# Substitutions in a minibinder against SixA

The binder covers a surface of the Acidobacteriota phosphohistidine phosphatase SixA where a strand runs beside helices, mixing nonpolar and charged side chains. All structures and binding outcomes here are computed rather than measured.

Target sequence: MATELQLLLVRHAIAEERGAAWPDDEQRPLSHDGARKWKRAARGLARVVPVVDHLLTSPLTRTFQTAEILAKALSPSPKVQLLDALRPATRPGALVTALRARSPKGTVALVGHEPMLSELAALLLHLQGPLEFRKGAAMLLITSGFGTRGPARLEWFLTPRVLREVAGKD

Starting binder, 70 residues: MSRRERAEQRKFERFMDIIKAMARTKRGHKVVFGVLTERLVEALREKAREKGLEVRMEFEDGILVVTNLR

Co-folded model of the target and the binder:
């Protein structure tokens, strides 16, 4: 008996520019403007995914900060958990293996990087064409076998601009 | 109303909220929705028309792409 799972894929928000100020790229944080915009987009995301049971993030600073802002926008606020399999160098298959080992239920949010999120989405949806995430974009999928028992179903794929509009004015 | 019907109504309402938000963005912005019945797509088209939203809705292979024309 397969239990359906909602997967919410989120690409980290706009980060500081690469360069000499950030010799360790893993510590490069969200820009001030990127964090501000993401706070609004996260409020919009909370209106269309009201419950997140598990919030998992790549350990890099920019993804962790993105996840923290999202957690604060959600009620109840989930704990932010690190998952090394969300690091940029990890292949989508290894991420799926790590997720299956946890046997999660409900809604699982994954905060990560391109191109891995696009590749994961293509794997799960059985897509052949590109499906690129903008920084701060979110995709909601429904799956019961992580693509191995037929394709996952796409619920929606939203840009950060649309998410900010879903949030409305304060 | 059955459990299935309530789920479809919640989906309709959620998708309409997203479409209304997208319609407030710039011309050419898009949202993508997953597998929908023809009937649900037509309900979305009709409601968008009722609300005067200037959008294009392209449904093919279970995927609905909504584009802001305003």
């Amino acid at each position: 008996m397969a239990t359906e799972l909602q997967l919410l894929l989120v690409r980290h928000a706009i980060a500081e520019e690469r360069g000499a100020a950030w010799p360790d790229d893993e510590q490069r944080p969200l820009s001030h403007d990127g964090a501000r915009k993401w706070k609004r987009a996260a409020r919009g995301l909370a209106r269309v995914v009201p419950v997140v049971d598990h919030l998992l993030t790549s350990p890099l600073t920019r993804t962790f900060q993105t996840a923290e802002i999202l957690a604060k926008a959600l009620s109840p606020s989930p704990k932010v958990q690190l998952l090394d399999a969300l690091r940029p160098a990890t292949r989508p298959g290894a991420l799926v293996t790590a997720l299956r080992a946890r046997s999660p239920k409900g809604t699982v949010a994954l905060v990560g990087h391109e191109p891995m999120l696009s590749e994961l989405a293509a794997l799960l949806l059985h897509l052949q064409g590109p499906l690129e995430f903008r920084k701060g974009a979110a995709m909601l999928l429904i799956t019961s076998g992580f693509g191995t028992r037929g394709p996952a179903r796409l619920e929606w794929f939203l840009t950060p601009r649309v998410l900010r509009e879903v949030a409305g004015k304060d | 109303m059955s459990r299935r019907e309530r789920a479809e109504q919640r989906k309709f309402e959620r998708f309409m909220d997203i479409i209304k938000a997208m319609a407030r963005t710039k011309r050419g912005h898009k949202v993508v929705f997953g597998v929908l019945t023809e009937r649900l797509v037509e309900a979305l088209r009709e409601k968008a028309r009722e609300k005067g939203l200037e959008v294009r809705m392209e449904f093919e292979d279970g995927i609905l792409v909504v584009t802001n024309l305003r």

Each trial makes substitutions in the parent, the best design so far, and is compared with it.

## The first helix and first strand

Trial 1. What does A21V/F33W do?

Prediction: The variant is a far poorer predicted binder. In the parent, A21 rests against target E165 and V166, and F33 against target W156. Both replacements are bulkier and may crowd the interface, but the variant cannot be placed reliably.

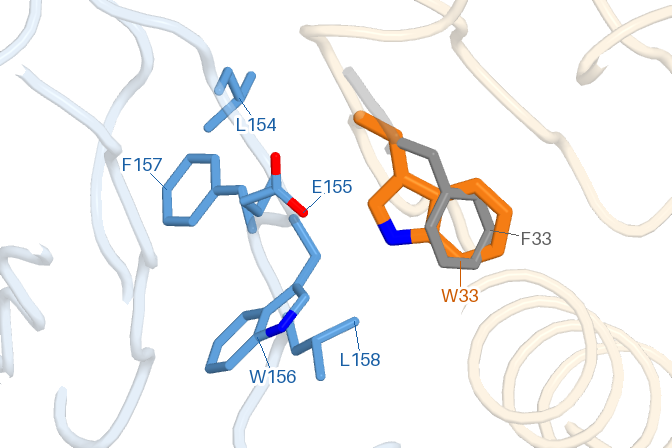
F33W near target W156, with the old side chain gray, the new one orange and target residues blue. The close-ups each come from a single predicted structure, whose polar contacts are dashed; a bond that most other predictions lack is treated as absent in the text.

Trial 2. How does F33M/G34R fare?

Prediction: It comes out far behind. The parent's G34 forms backbone hydrogen bonds with target L154 and E155. Replacing glycine could disturb that pairing, though no dependable model of the complex emerges to show it.

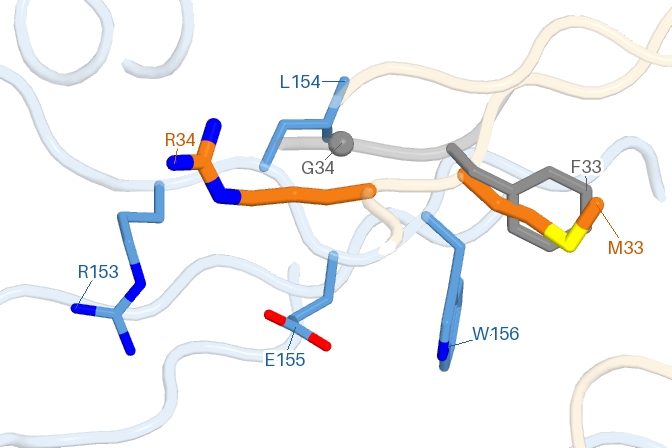
F33M/G34R beside target R153, L154, E155 and W156.

Trial 3. What follows from F15I/R24M?

Prediction: The pair is expected to reduce affinity. Binder I15 loses the contact F15 makes with target E155. M24 only grazes target E165, to which R24 offers a salt bridge and a hydrogen bond to the backbone. Either loss could matter.

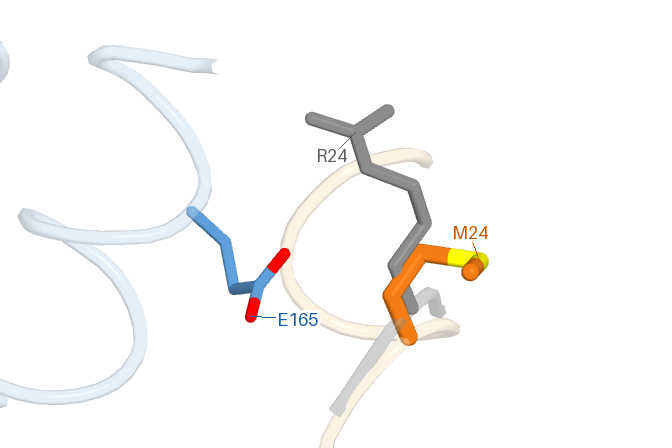
R24M beside target E165.

Trial 4. What is the effect of V32Y?

Prediction: It is predicted to stabilize the complex and is carried forward. Tyrosine keeps valine's backbone hydrogen bond with target F157 and adds packing against target L131 and F157. The ring probably covers nonpolar surface that valine is too short to reach.

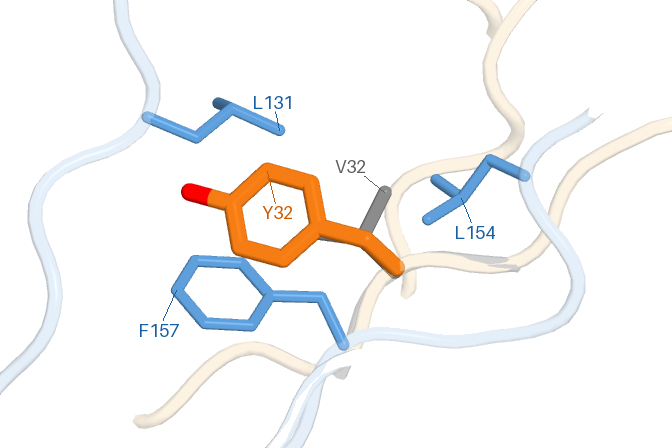
V32Y with target L131, L154 and F157.

Trial 5. How does K11H/M22D compare with the parent?

Prediction: It is far inferior by the score. Binder K11's salt bridge with target E155 becomes a hydrogen bond, and D22 scarcely reaches target V162, against which M22 packs. A lost charge pair and a carboxylate near nonpolar surface may both cost, despite a new contact between binder H29 and target T159.

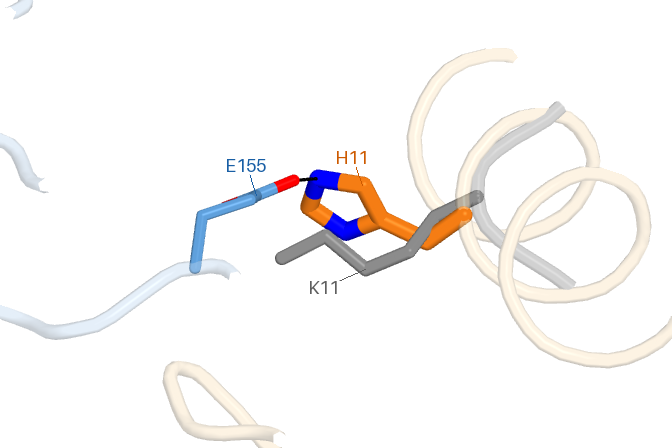
K11H beside target E155.

Trial 6. What happens with I18H/F33R?

Prediction: The variant falls far behind, with no trustworthy placement. The parent's I18 lies against target V48 and L158, and its F33 against target W156. Polar or charged replacements plausibly suit these hydrophobic neighbours poorly.

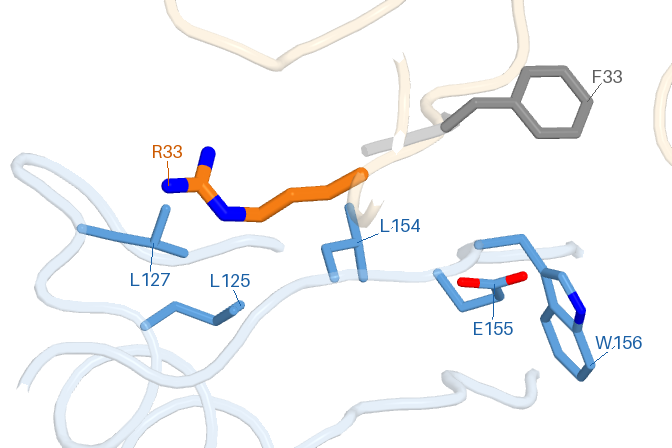
F33R, laid onto the parent's pose, near target L125, L127, L154 and W156.

## The first strand and the loop after it

Trial 7. Where does F15L/V35G land?

Prediction: It is a much poorer predicted binder. L15 gives up F15's contact with target E155, G35 loses valine's packing against target R153, and binder I63 parts from target L154. Glycine may also loosen the loop, but the two substitutions' effects cannot be separated.

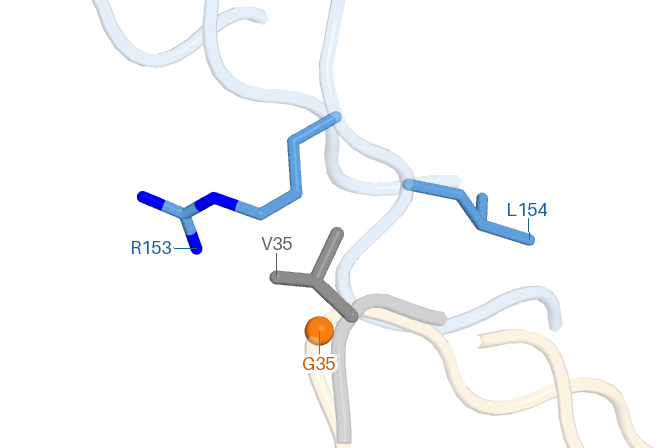
V35G near target R153 and L154.

Trial 8. What does H29D/F33L change?

Prediction: The pair comes out ahead and joins the parent. Where H29 simply rests against target R161, D29 forms a salt bridge. L33 only brushes target W156, against which F33 packs, while binder T25 gains contacts with target V162 and E165, and V35 a backbone hydrogen bond with target L154. Charge pairing and a subtly altered fit could each contribute.

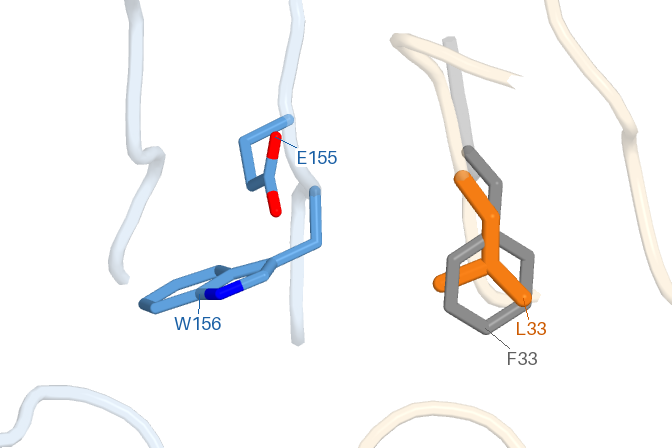
F33L beside target E155 and W156.

Trial 9. How does K30R/V35N fare?

Prediction: It is about level by the score, so the parent stays. Binder position 30 hardly meets target T159 either way. N35 adds hydrogen bonds to target R153 and E155, but binder I18 and I63 lose packing against target W156 and L154, respectively. Gains and losses may cancel.

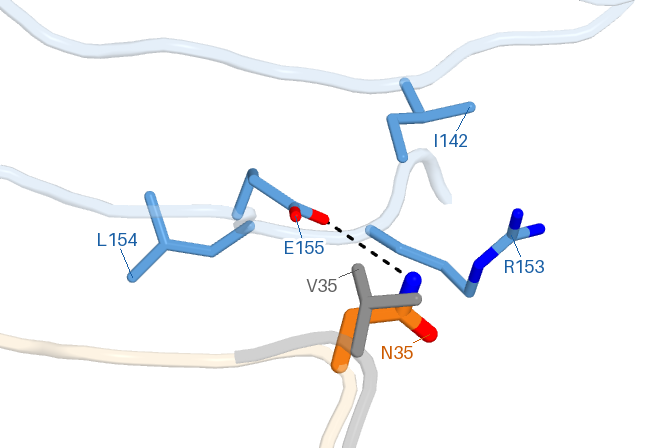
V35N with target I142, R153, L154 and E155.

Trial 10. And K30R alone?

Prediction: Expected affinity is essentially unchanged, and the substitution is not kept. Arginine preserves lysine's charge and its glancing contact with target T159, suggesting that this side chain contributes little.

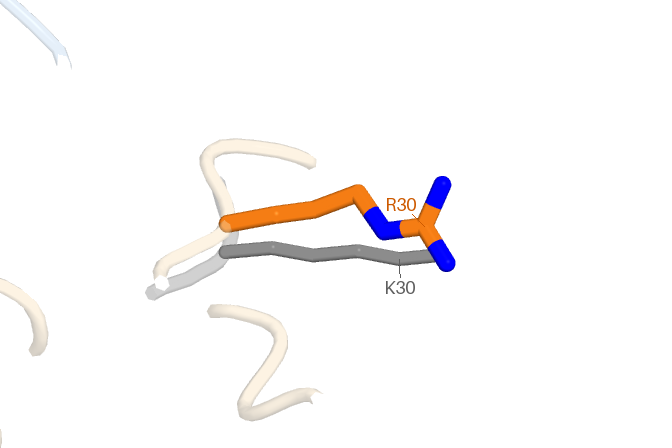
K30R, with no target residue close enough to draw.

Trial 11. What comes of L33H?

Prediction: It is predicted to destabilize the complex greatly. Histidine engages target E155 more than leucine does, packing against it and hydrogen bonding to its backbone. However, binder R14 loses its salt bridge to that glutamate, and F15 its packing. The polar ring seems to gain local contacts at the helix's expense.

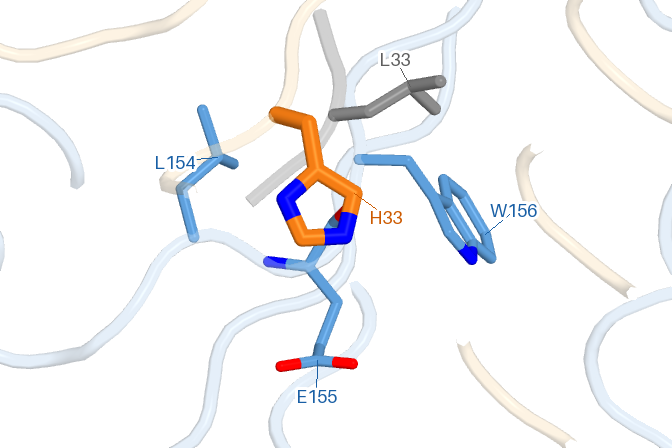
L33H beside target L154, E155 and W156.

Trial 12. What does A21L/Y32R do?

Prediction: It is expected to reduce affinity sharply. Both positions keep their partners: target E165 and V166 for L21, target L131 and F157 for R32. Yet binder I18 loses target V48 and W156, and F15 loses target E155. The larger leucine may push the helix away, or arginine may replace the aromatic ring poorly.

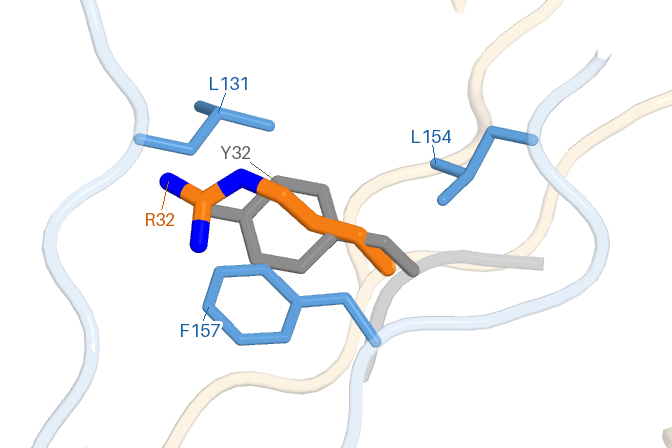
Y32R with target L131, L154 and F157.

Trial 13. How does G34R behave by itself?

Prediction: It comes out far behind. The backbone hydrogen bond with target E155 survives and packing is added, but arginine brings positive charge near target R153. Binder R14 and F15 lose contacts with target E155, and I18 with target W156. Crowding and repulsion are likely causes, and this substitution could suffice to explain trial 2.

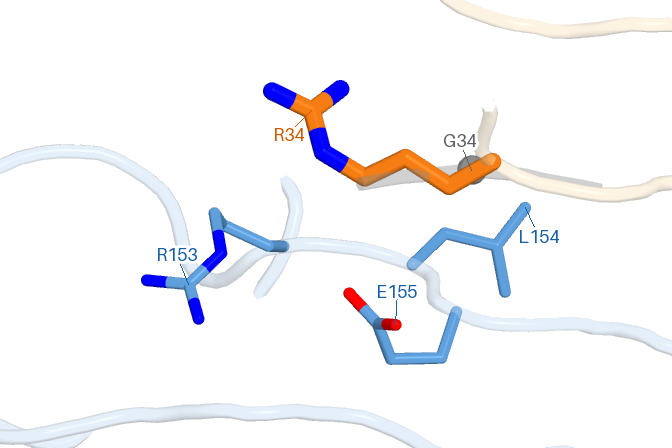
G34R beside target R153, L154 and E155.

## Opposite the target's helices

Trial 14. What is the effect of V31W?

Prediction: The variant is far inferior by the score and has no reliable bound arrangement. The parent's V31 nestles against target L158 and V162, in a space probably too small for tryptophan.

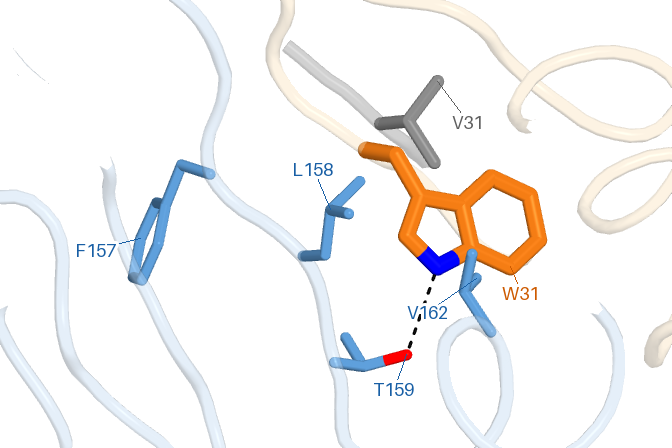
V31W near target F157, L158, T159 and V162.

Trial 15. Where does D17L/M22L land?

Prediction: It is a better predicted binder and becomes the parent. D17 has no consistent partner, whereas L17 packs against target R47 and V166. L22 touches target V162 less than methionine does, and binder R24 gains packing against target E165. The added nonpolar contact at 17 is a plausible reason, though neither substitution is tested alone.

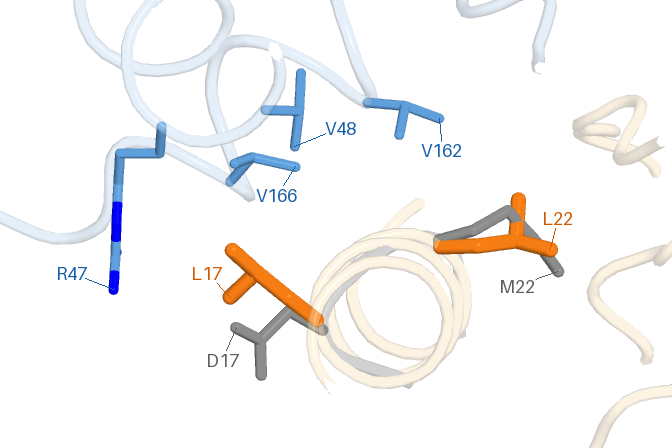
D17L/M22L with target R47, V48, V162 and V166.

## The loops flanking the first strand

Trial 16. What happens with G34P?

Prediction: It is predicted to destabilize the complex severely. Proline contacts target L154 and E155, but it has no amide hydrogen, and glycine's backbone hydrogen bond with E155 disappears. Binder R24 also loses its polar bonds to target E165, and V35 its packing against target R153. As with arginine, the site appears to need glycine's smallness or flexibility.

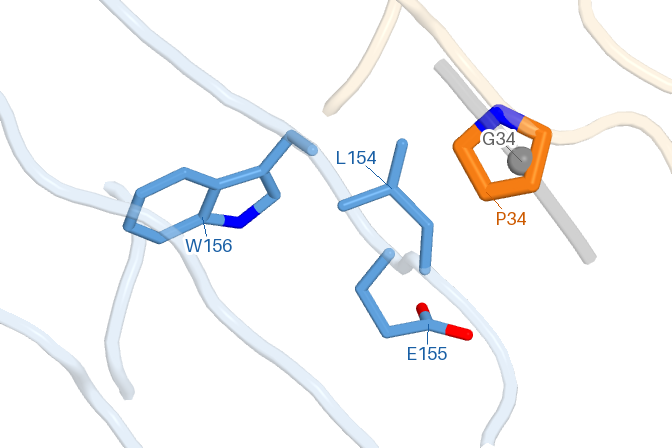
G34P beside target L154, E155 and W156.

Trial 17. How does K26P compare?

Prediction: It comes out about even and is not kept. Proline removes lysine's positive charge near target R161 while still packing against it. That repulsion may be minor, or proline's rigidity may offset the relief.

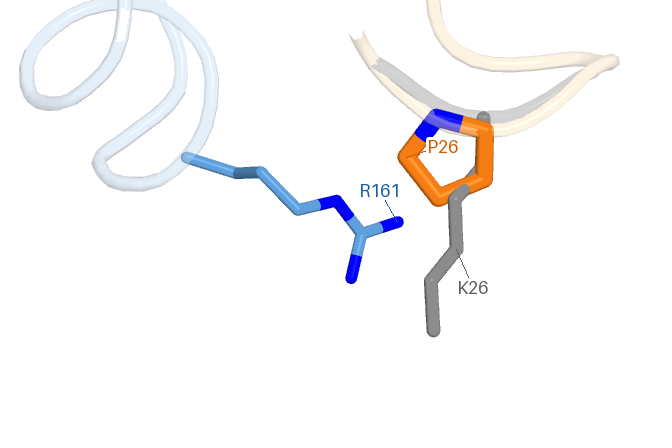
K26P beside target R161.

## The whole interface

The best design, from trial 15, carries D17L/M22L/H29D/V32Y/F33L and is a far better predicted binder than the start.

Final sequence: MSRRERAEQRKFERFMLIIKALARTKRGDKVYLGVLTERLVEALREKAREKGLEVRMEFEDGILVVTNLR

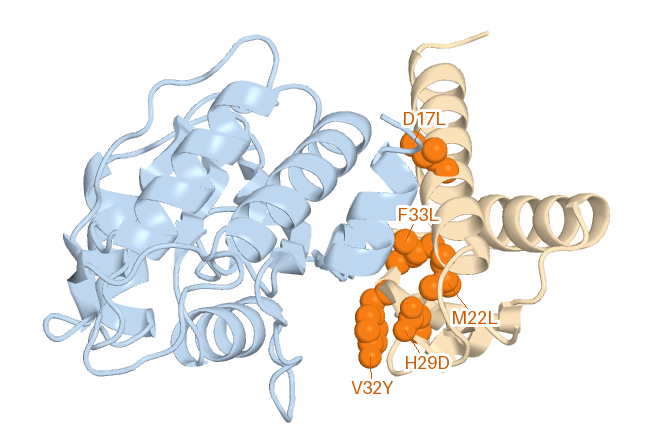
The final complex, with the target pale blue, the binder pale orange and side chains that differ from the start as orange spheres.

What does this target want from a binder?

The predictions favor backbone pairing with target F157 and E155 through binder positions 32 and 34, with tyrosine at 32 to cover target L131 and F157, and glycine at 34. They favor aliphatic side chains at binder 18 and 31 against the patch around target V48, L158 and V162. The best design also keeps small A21, aromatic F15 and nonpolar V35, and has leucines at 17, 22 and 33, though evidence for these comes mostly from paired substitutions.

Around this core, the favored charges are complementary: binder K11 and R14 for target E155, R24 for target E165, and D29 for target R161.

The predictions disfavor a bulky ring at binder 31, histidine at 33, arginine or proline at 34, and probably polar side chains at 18 and 22. They also warn against new local contacts that cost the binder's helix its hold on the target.